# Nanobody designs against a DUF6884 domain-containing protein

The target is a DUF6884 domain-containing protein from Mycobacteriales.

Target sequence: MKGGVLVVVACAAAKREYPAPAAELYCSNHFTFMLTAARSEAADTTRVCGKPAGVAIVSALHGLVDLDTVIAPYDLKMGQPGACGPDLLAAQLCVRRPDEIIAMLPAAYLKALSAGVHLVNEAGIADIVLMDAFEAAPGIGYQRGVAASLLRNAGSIGTARLASIEVDSADG

Starting nanobody, numbered sequentially rather than by an antibody scheme: QLQLVESGGGLVQAGGSLRLSCTASGSTYLTGWFRQGPGKEREFVAVIYRPRDLPYYVDSVKGRFTISRDNAKNTLYLQMNSLKSEDTAVYYCAAISGNGDYRFYWGKGTRVTVSS

Backbone model:
Amino acid sequence: MKGGVLVVVACAAAKREYPAPAAELYCSNHFTFMLTAARSEAADTTRVCGKPAGVAIVSALHGLVDLDTVIAPYDLKMGQPGACGPDLLAAQLCVRRPDEIIAMLPAAYLKALSAGVHLVNEAGIADIVLMDAFEAAPGIGYQRGVAASLLRNAGSIGTARLASIEVDSADG
Amino acid sequence: QLQLVESGGGLVQAGGSLRLSCTASGSTYLTGWFRQGPGKEREFVAVIYRPRDLPYYVDSVKGRFTISRDNAKNTLYLQMNSLKSEDTAVYYCAAISGNGDYRFYWGKGTRVTVSS
């Protein structure tokens, strides 16, 4: 999706035992709850701002994945050898080039995505605003509270700010 | 510092073909091609994600351009077929260093002119 707003959620360890669309492959209660909140945020963004908006998953294996893309179950976590890093995300962002990303992500996923966004912006390929939906809510309980708020507050125009997340990474 | 040297640009008639080359002085994780046409902003053309050889293309070149590499020569290629006048641009090789410094390095560019 070129231009518009991309709301992103992280994959989950719990997966169905057979290939499925990415939105259905991950089957934890937490993933399902976050995906539902992300869909609501995307719909509200389109309604309020008139911009195209959609949802994607950050997969530890595949990077950014569309909800309807069929993928096979896999056993890989962020930080393991072969896991998605900033370079894969940068390649995918060169193609997608959203205007904004609203990230509903755990810290490890957000760090990789932020570095990928920095790469494409610094290169002049894109001018992406990355917004951390969980900036004030670092724990999972707070993150679910933010997600619940998005579901309850139709028309929520997130006042998410430009990402100020450091893209410098010692694990690089 | 990673250095990138492009070659292979030139004048070609519409419908023709041209192959660009880029040789890197060191290891790279992501390498690709960008271009800047007259009076236009620099735009993405193609990149290849090295660990899995995953190519990505801008829509306007899909099916016409092929990105590939030769690891023995540390060289990236862009095979450009069915060229159109709108493909006229300076083509830049770009790469992210394998050392994880999280920046793109750029070549000086090679000019491609497609005459109608």
């Amino acid at each position: 999706m070129k231009g518009g707003v991309l709301v992103v959620v992280a994959c989950a360890a719990a997966k169905r035992e057979y290939p499925a669309p990415a939105a259905e492959l991950y089957c934890s209660n937490h993933f399902t709850f976050m995906l539902t909140a992300a869909r609501s945020e995307a719909a509200d963004t389109t309604r309020v701002c008139g911009k195209p908006a959609g949802v994607a998953i950050v997969s530890a294996l595949h990077g950014l994945v569309d909800l309807d893309t069929v993928i096979a179950p896999y056993d890989l976590k962020m930080g393991q050898p072969g896991a998605c890093g900033p370079d894969l995300l940068a390649a995918q962002l060169c193609v997608r080039r959203p205007d904004e990303i609203i990230a509903m992500l755990p810290a490890a996923y957000l760090k990789a995505l932020s570095a990928g966004v920095h790469l494409v912006n610094e290169a002049g390929i894109a001018d992406i605003v990355l917004m951390d939906a969980f900036e004030a809510a670092p724990g999972i309980g707070y993150q679910r509270g933010v997600a619940a708020s998005l579901l309850r507050n139709a028309g929520s125009i997130g006042t998410a700010r430009l990402a100020s997340i450091e893209v410098d990474s010692a694990d690089g | 510092q990673l250095q990138l040297v492009e070659s292979g640009g030139g004048l070609v008639q519409a419908g023709g073909s041209l192959r660009l080359s880029c040789t890197a002085s060191g290891s790279t994780y992501l390498t690709g091609w960008f271009r800047q046409g007259p009076g236009k902003e620099r735009e993405f053309v193609a990149v290849i994600y090295r660990p899995r050889d995953l190519p990505y293309y801008v829509d306007s070149v899909k099916g016409r351009f092929t990105i590939s590499r030769d690891n023995a020569k540390n060289t990236l290629y862009l095979q450009m077929n069915s060229l159109k006048s709108e493909d006229t641009a300076v083509y830049y090789c770009a790469a992210i260093s394998g050392n994880g410094d999280y920046r793109f390095y750029w070549g000086k560019g090679t000019r491609v002119t497609v005459s109608s």

All structures and binding outcomes here are computed predictions, not measurements.

## 1. Design Y56S

Problem: Should Y56S be expected to bind worse than the starting nanobody, our first baseline?

Solution: Yes, it is predicted to bind far worse. Binder Y56 rests against target helix residues A91, Q92 and V95. Serine is probably too short to cover that patch, and the design has no reliable docking arrangement.

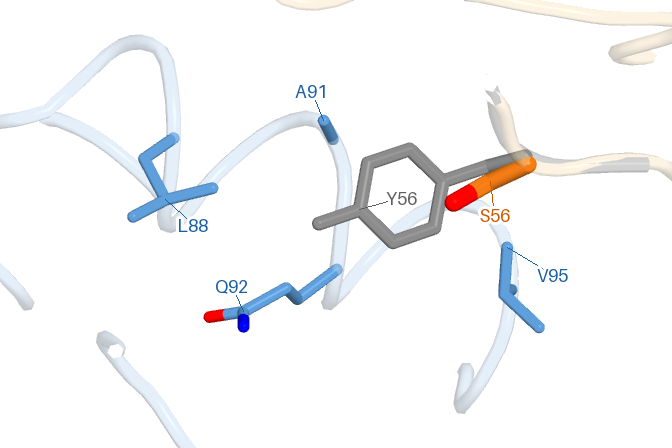
Y56S, with the old side chain in gray, the new one in orange, and target L88, A91, Q92 and V95 in blue. Dashes in these pictures mark polar contacts in a single prediction; the text counts only contacts that most of the models share.

## 2. Design Y49K

Problem: Is Y49K predicted to bind better or worse than the baseline?

Solution: Far worse, in the prediction. Binder Y49 lies against target D87 and L88, whereas the lysine design cannot be placed with confidence. Lysine could in principle pair with the aspartate, but that apparently does not make up for losing the ring.

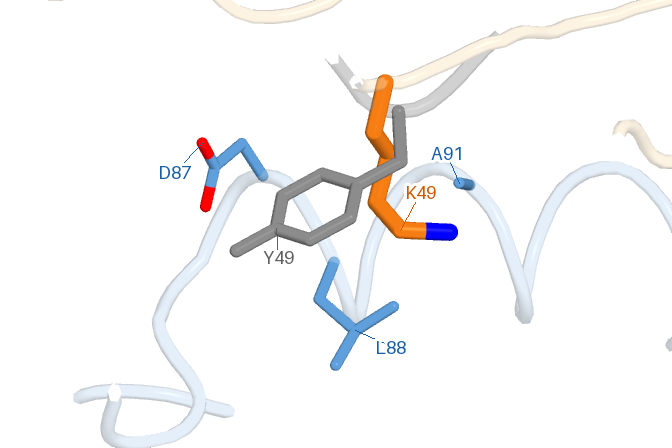
Y49K overlaid on the baseline pose, beside target D87, L88 and A91.

## 3. Design R52F

Problem: R52F would impair predicted recognition of the target. True?

Solution: True, modelled recognition suffers greatly. Binder R52 touches target loop residue L61 and hydrogen-bonds to the backbone of both L61 and G82. A phenylalanine side chain cannot donate these bonds, which may explain why no dependable complex emerges.

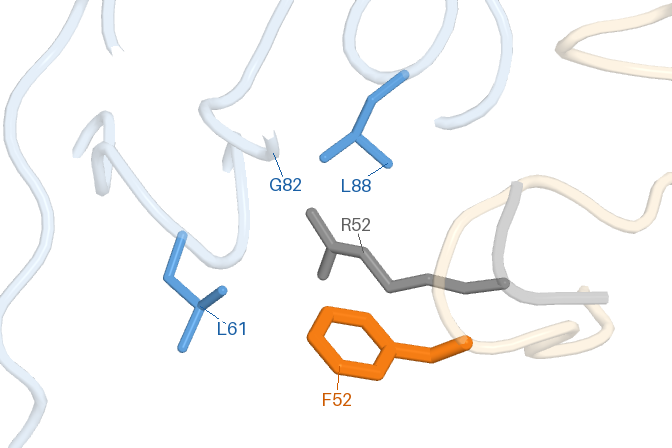
R52F with target L61, G82 and L88.

## 4. Design L30F

Problem: In deciding what to keep, should we expect weaker binding from L30F?

Solution: Yes, predicted binding is much weaker. Binder L30 sits against target A91, and with phenylalanine the binder's placement becomes uncertain. The space beside the helix may be too tight for a rigid ring.

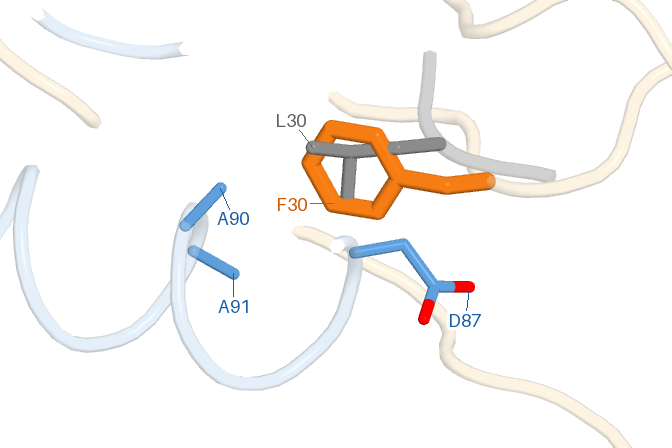
L30F with target D87, A90 and A91.

## 5. Design Y56P

Problem: Would Y56P raise or lower predicted affinity?

Solution: It lowers predicted affinity. Of the tyrosine's target partners, A91, Q92 and V95, proline keeps only V95, and the binder shifts. Binder F34 now meets target C94, and binder Y49 trades target D87 for A91 and Q92. Meanwhile, binder V47 leaves target A91, and binder R52 loses its bond to the target L61 backbone. As with serine, a small residue seems unable to stand in for the broad ring.

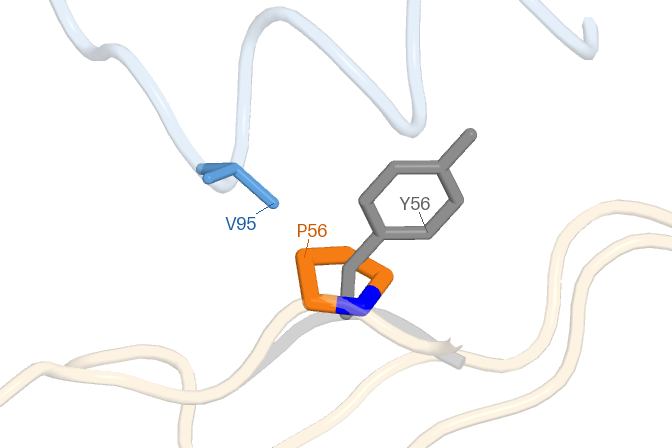
Y56P beside target V95, with the old binder overlaid on the new pose.

## 6. Design R52L

Problem: Is it true that R52L would harm modelled recognition?

Solution: Yes, the predicted harm is severe. Leucine is shorter than arginine and cannot reproduce its hydrogen bonds to the backbone of target L61 and G82. No trustworthy pose results, suggesting that hydrophobic contact alone is insufficient here.

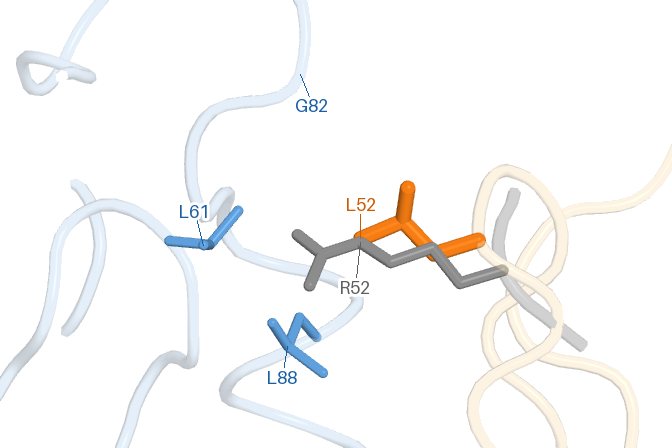
R52L with target L61, G82 and L88.

## 7. Design Y49F

Problem: Is Y49F expected to bind worse than the baseline?

Solution: Yes, predicted binding is far worse. Phenylalanine retains the ring that binder Y49 sets against target D87 and L88, yet the design finds no convincing fit. The hydroxyl seems to matter, but it makes no identified hydrogen bond to the target, so the contacts leave the loss unexplained.

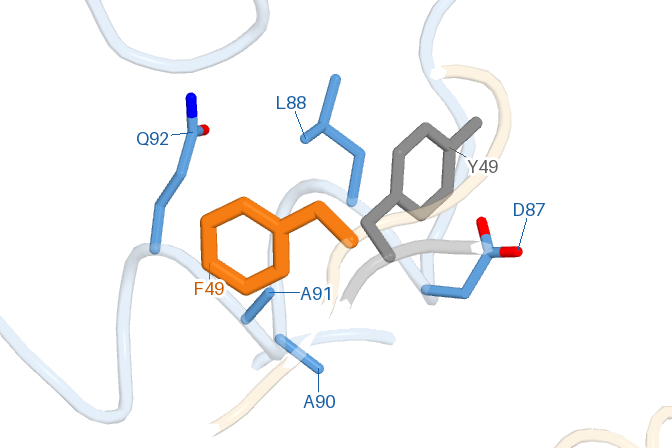
Y49F overlaid on the baseline pose, beside target D87, L88, A90, A91 and Q92.

## 8. Design F104V

Problem: Does F104V make computed binding better or worse?

Solution: Computed binding is much worse. Binder F104 spans target L119, A123 and I125, where a helix gives way to a loop, while valine only grazes L119. Both are hydrophobic, so the likely difficulty is the loss of reach and surface area.

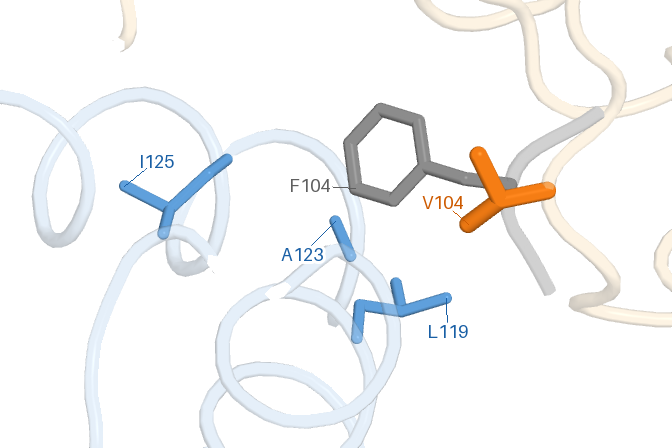
F104V with target L119, A123 and I125.

## 9. Design Y49W

Problem: Y49W would impair predicted recognition. True or false?

Solution: False, recognition is predicted to improve, and this design becomes the baseline. Tryptophan preserves the packing against target D87 and L88 and adds a hydrogen bond to D87. Binder I96 and Y102 also gain contact with target D87, and binder F34 with target C94. An aromatic ring bearing a hydrogen-bond donor appears to suit this site: lysine lacks the ring, and phenylalanine the donor.

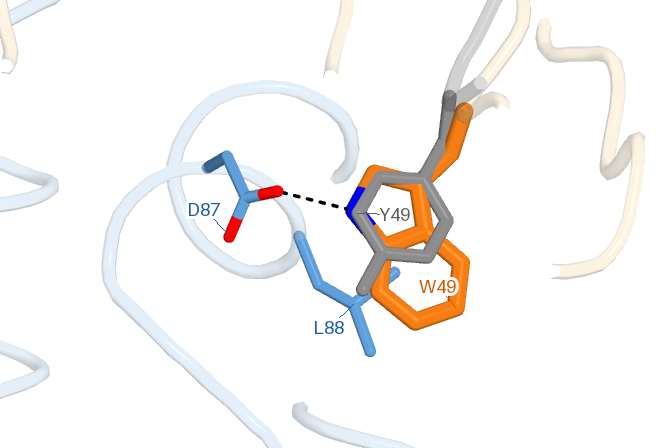
Y49W with target D87 and L88.

## 10. Design W49M

Problem: Should we expect W49M to bind less well than the new baseline?

Solution: Yes, far less well in the prediction. The replacement removes the ring that lies against target D87 and L88, along with its bond to D87, and leaves the docking unresolved. Flexible, nonpolar methionine probably substitutes for neither feature.

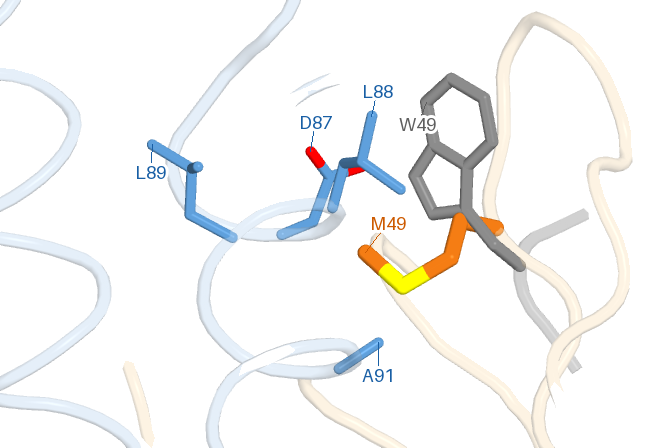
W49M with target D87, L88, L89 and A91.

## 11. Design R52F

Problem: With binder W49 in place, is R52F predicted to bind better or worse?

Solution: It is again predicted to bind far worse. In this baseline, binder R52 contacts target L61 and hydrogen-bonds to its backbone. Phenylalanine yields no reliable arrangement, so the tryptophan apparently does not make the arginine dispensable.

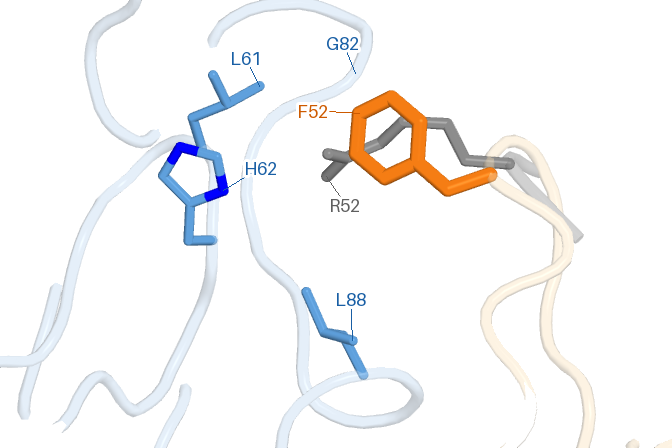
R52F overlaid on the baseline pose, beside target L61, H62, G82 and L88.

## 12. Design Y102F

Problem: Y102F would weaken modelled recognition. Is that so?

Solution: No, predicted recognition stays about the same, and the baseline keeps Y102. The tyrosine touches target P86, D87 and L119, while phenylalanine touches only L119. The hydroxyl and the lost contacts therefore seem to contribute little.

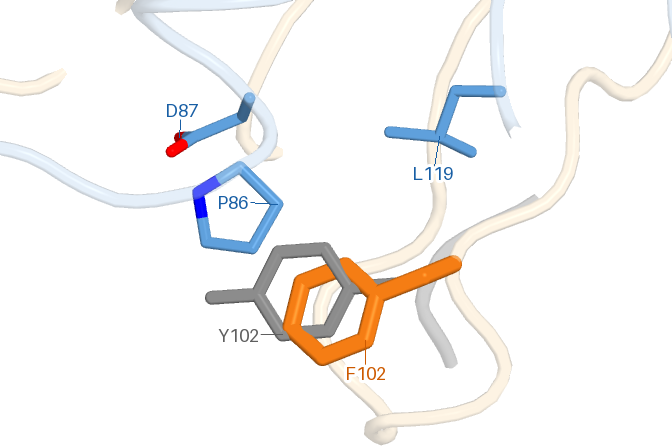
Y102F with target P86, D87 and L119.

## 13. Design Y29S

Problem: Would Y29S strengthen or weaken predicted binding?

Solution: It strengthens predicted binding, so S29 joins W49 in the baseline. Binder Y29 simply leans against target D87, whereas serine hydrogen-bonds to it. A short polar side chain plausibly suits the charged carboxylate better than a bulky ring does from this position.

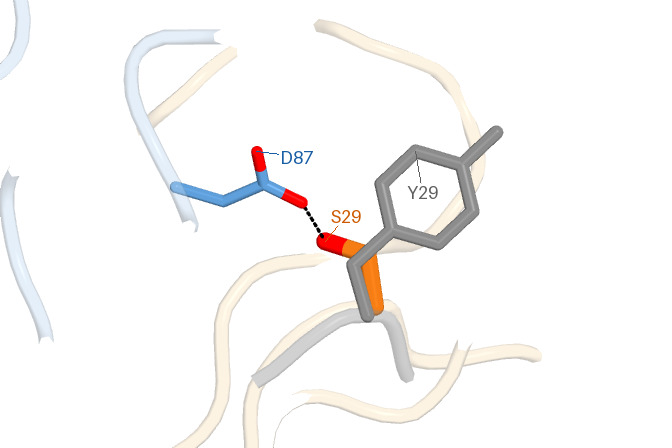
Y29S with target D87.

## 14. Design W49I

Problem: Is W49I expected to bind worse than the baseline that now carries S29?

Solution: Yes, predicted binding falls sharply. Isoleucine still touches target D87 and L88, but the hydrogen bond to D87 is gone. Binder F104 picks up target I125, while binder R52 and W106 lose their packing against target L61 and A123, respectively. Nonpolar packing alone again appears inadequate at position 49.

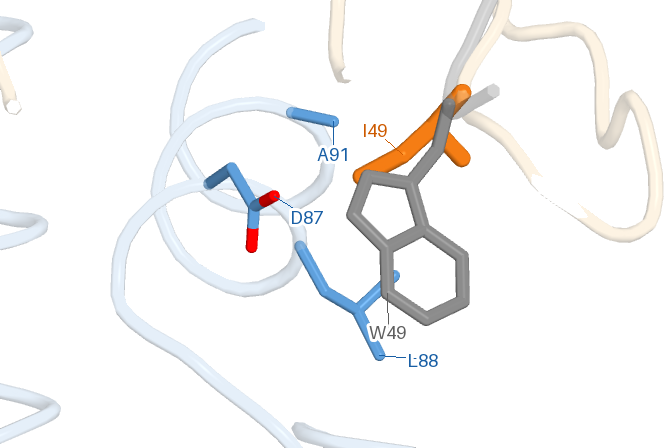
W49I with target D87, L88 and A91.

## 15. Design R52L

Problem: Alongside binder S29 and W49, R52L would impair predicted recognition. True?

Solution: True, and the predicted loss is large. Arginine touches target L61 and bonds to its backbone, but leucine makes no consistent contact with the target. Engaging this loop probably takes both length and a hydrogen-bond donor.

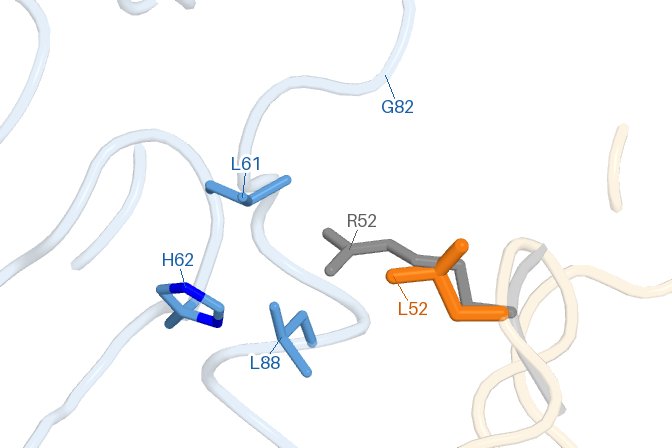
R52L with target L61, H62, G82 and L88.

## What the target wants from a binder

The best design carries Y29S and Y49W. Its interface is modelled with confidence, and it is predicted to bind far better than the starting nanobody.

Final sequence: QLQLVESGGGLVQAGGSLRLSCTASGSTSLTGWFRQGPGKEREFVAVIWRPRDLPYYVDSVKGRFTISRDNAKNTLYLQMNSLKSEDTAVYYCAAISGNGDYRFYWGKGTRVTVSS

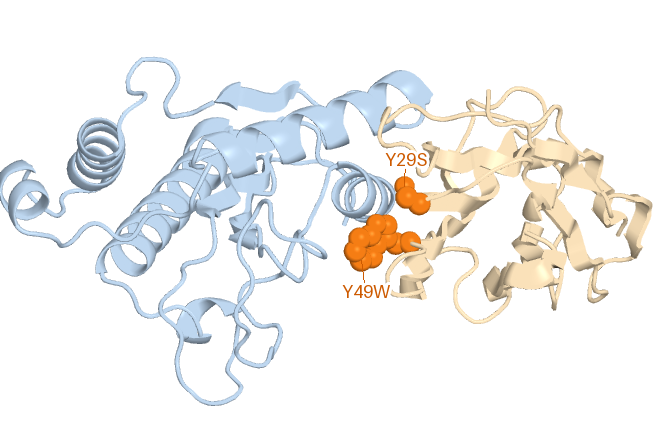
The whole final complex, with the target in pale blue, the binder in pale orange, and the Y29S and Y49W side chains as orange spheres.

The predictions favor hydrogen bonds to target D87 from a small serine at binder position 29 and a tryptophan at 49, whose ring also covers target L88. Tyrosine is second best at 49, while lysine, phenylalanine, methionine and isoleucine all fare badly. At binder position 52, they favor arginine reaching the backbone of target L61, and consistently disfavor leucine and phenylalanine.

Much of the remaining modelled interface is hydrophobic. Broad aromatic side chains are preferred at binder Y56, over target L88, A91, Q92 and V95, and at binder F104, over target L119 and A123. Binder F34, F44, V47, I96 and W106 add further packing, though no replacement tests them.

Binder position 102 tolerates either tyrosine or phenylalanine. The predictions argue against shrinking 56 or 104, enlarging L30 to phenylalanine beside target A91, or removing the hydrogen-bond donors at binder positions 49 and 52.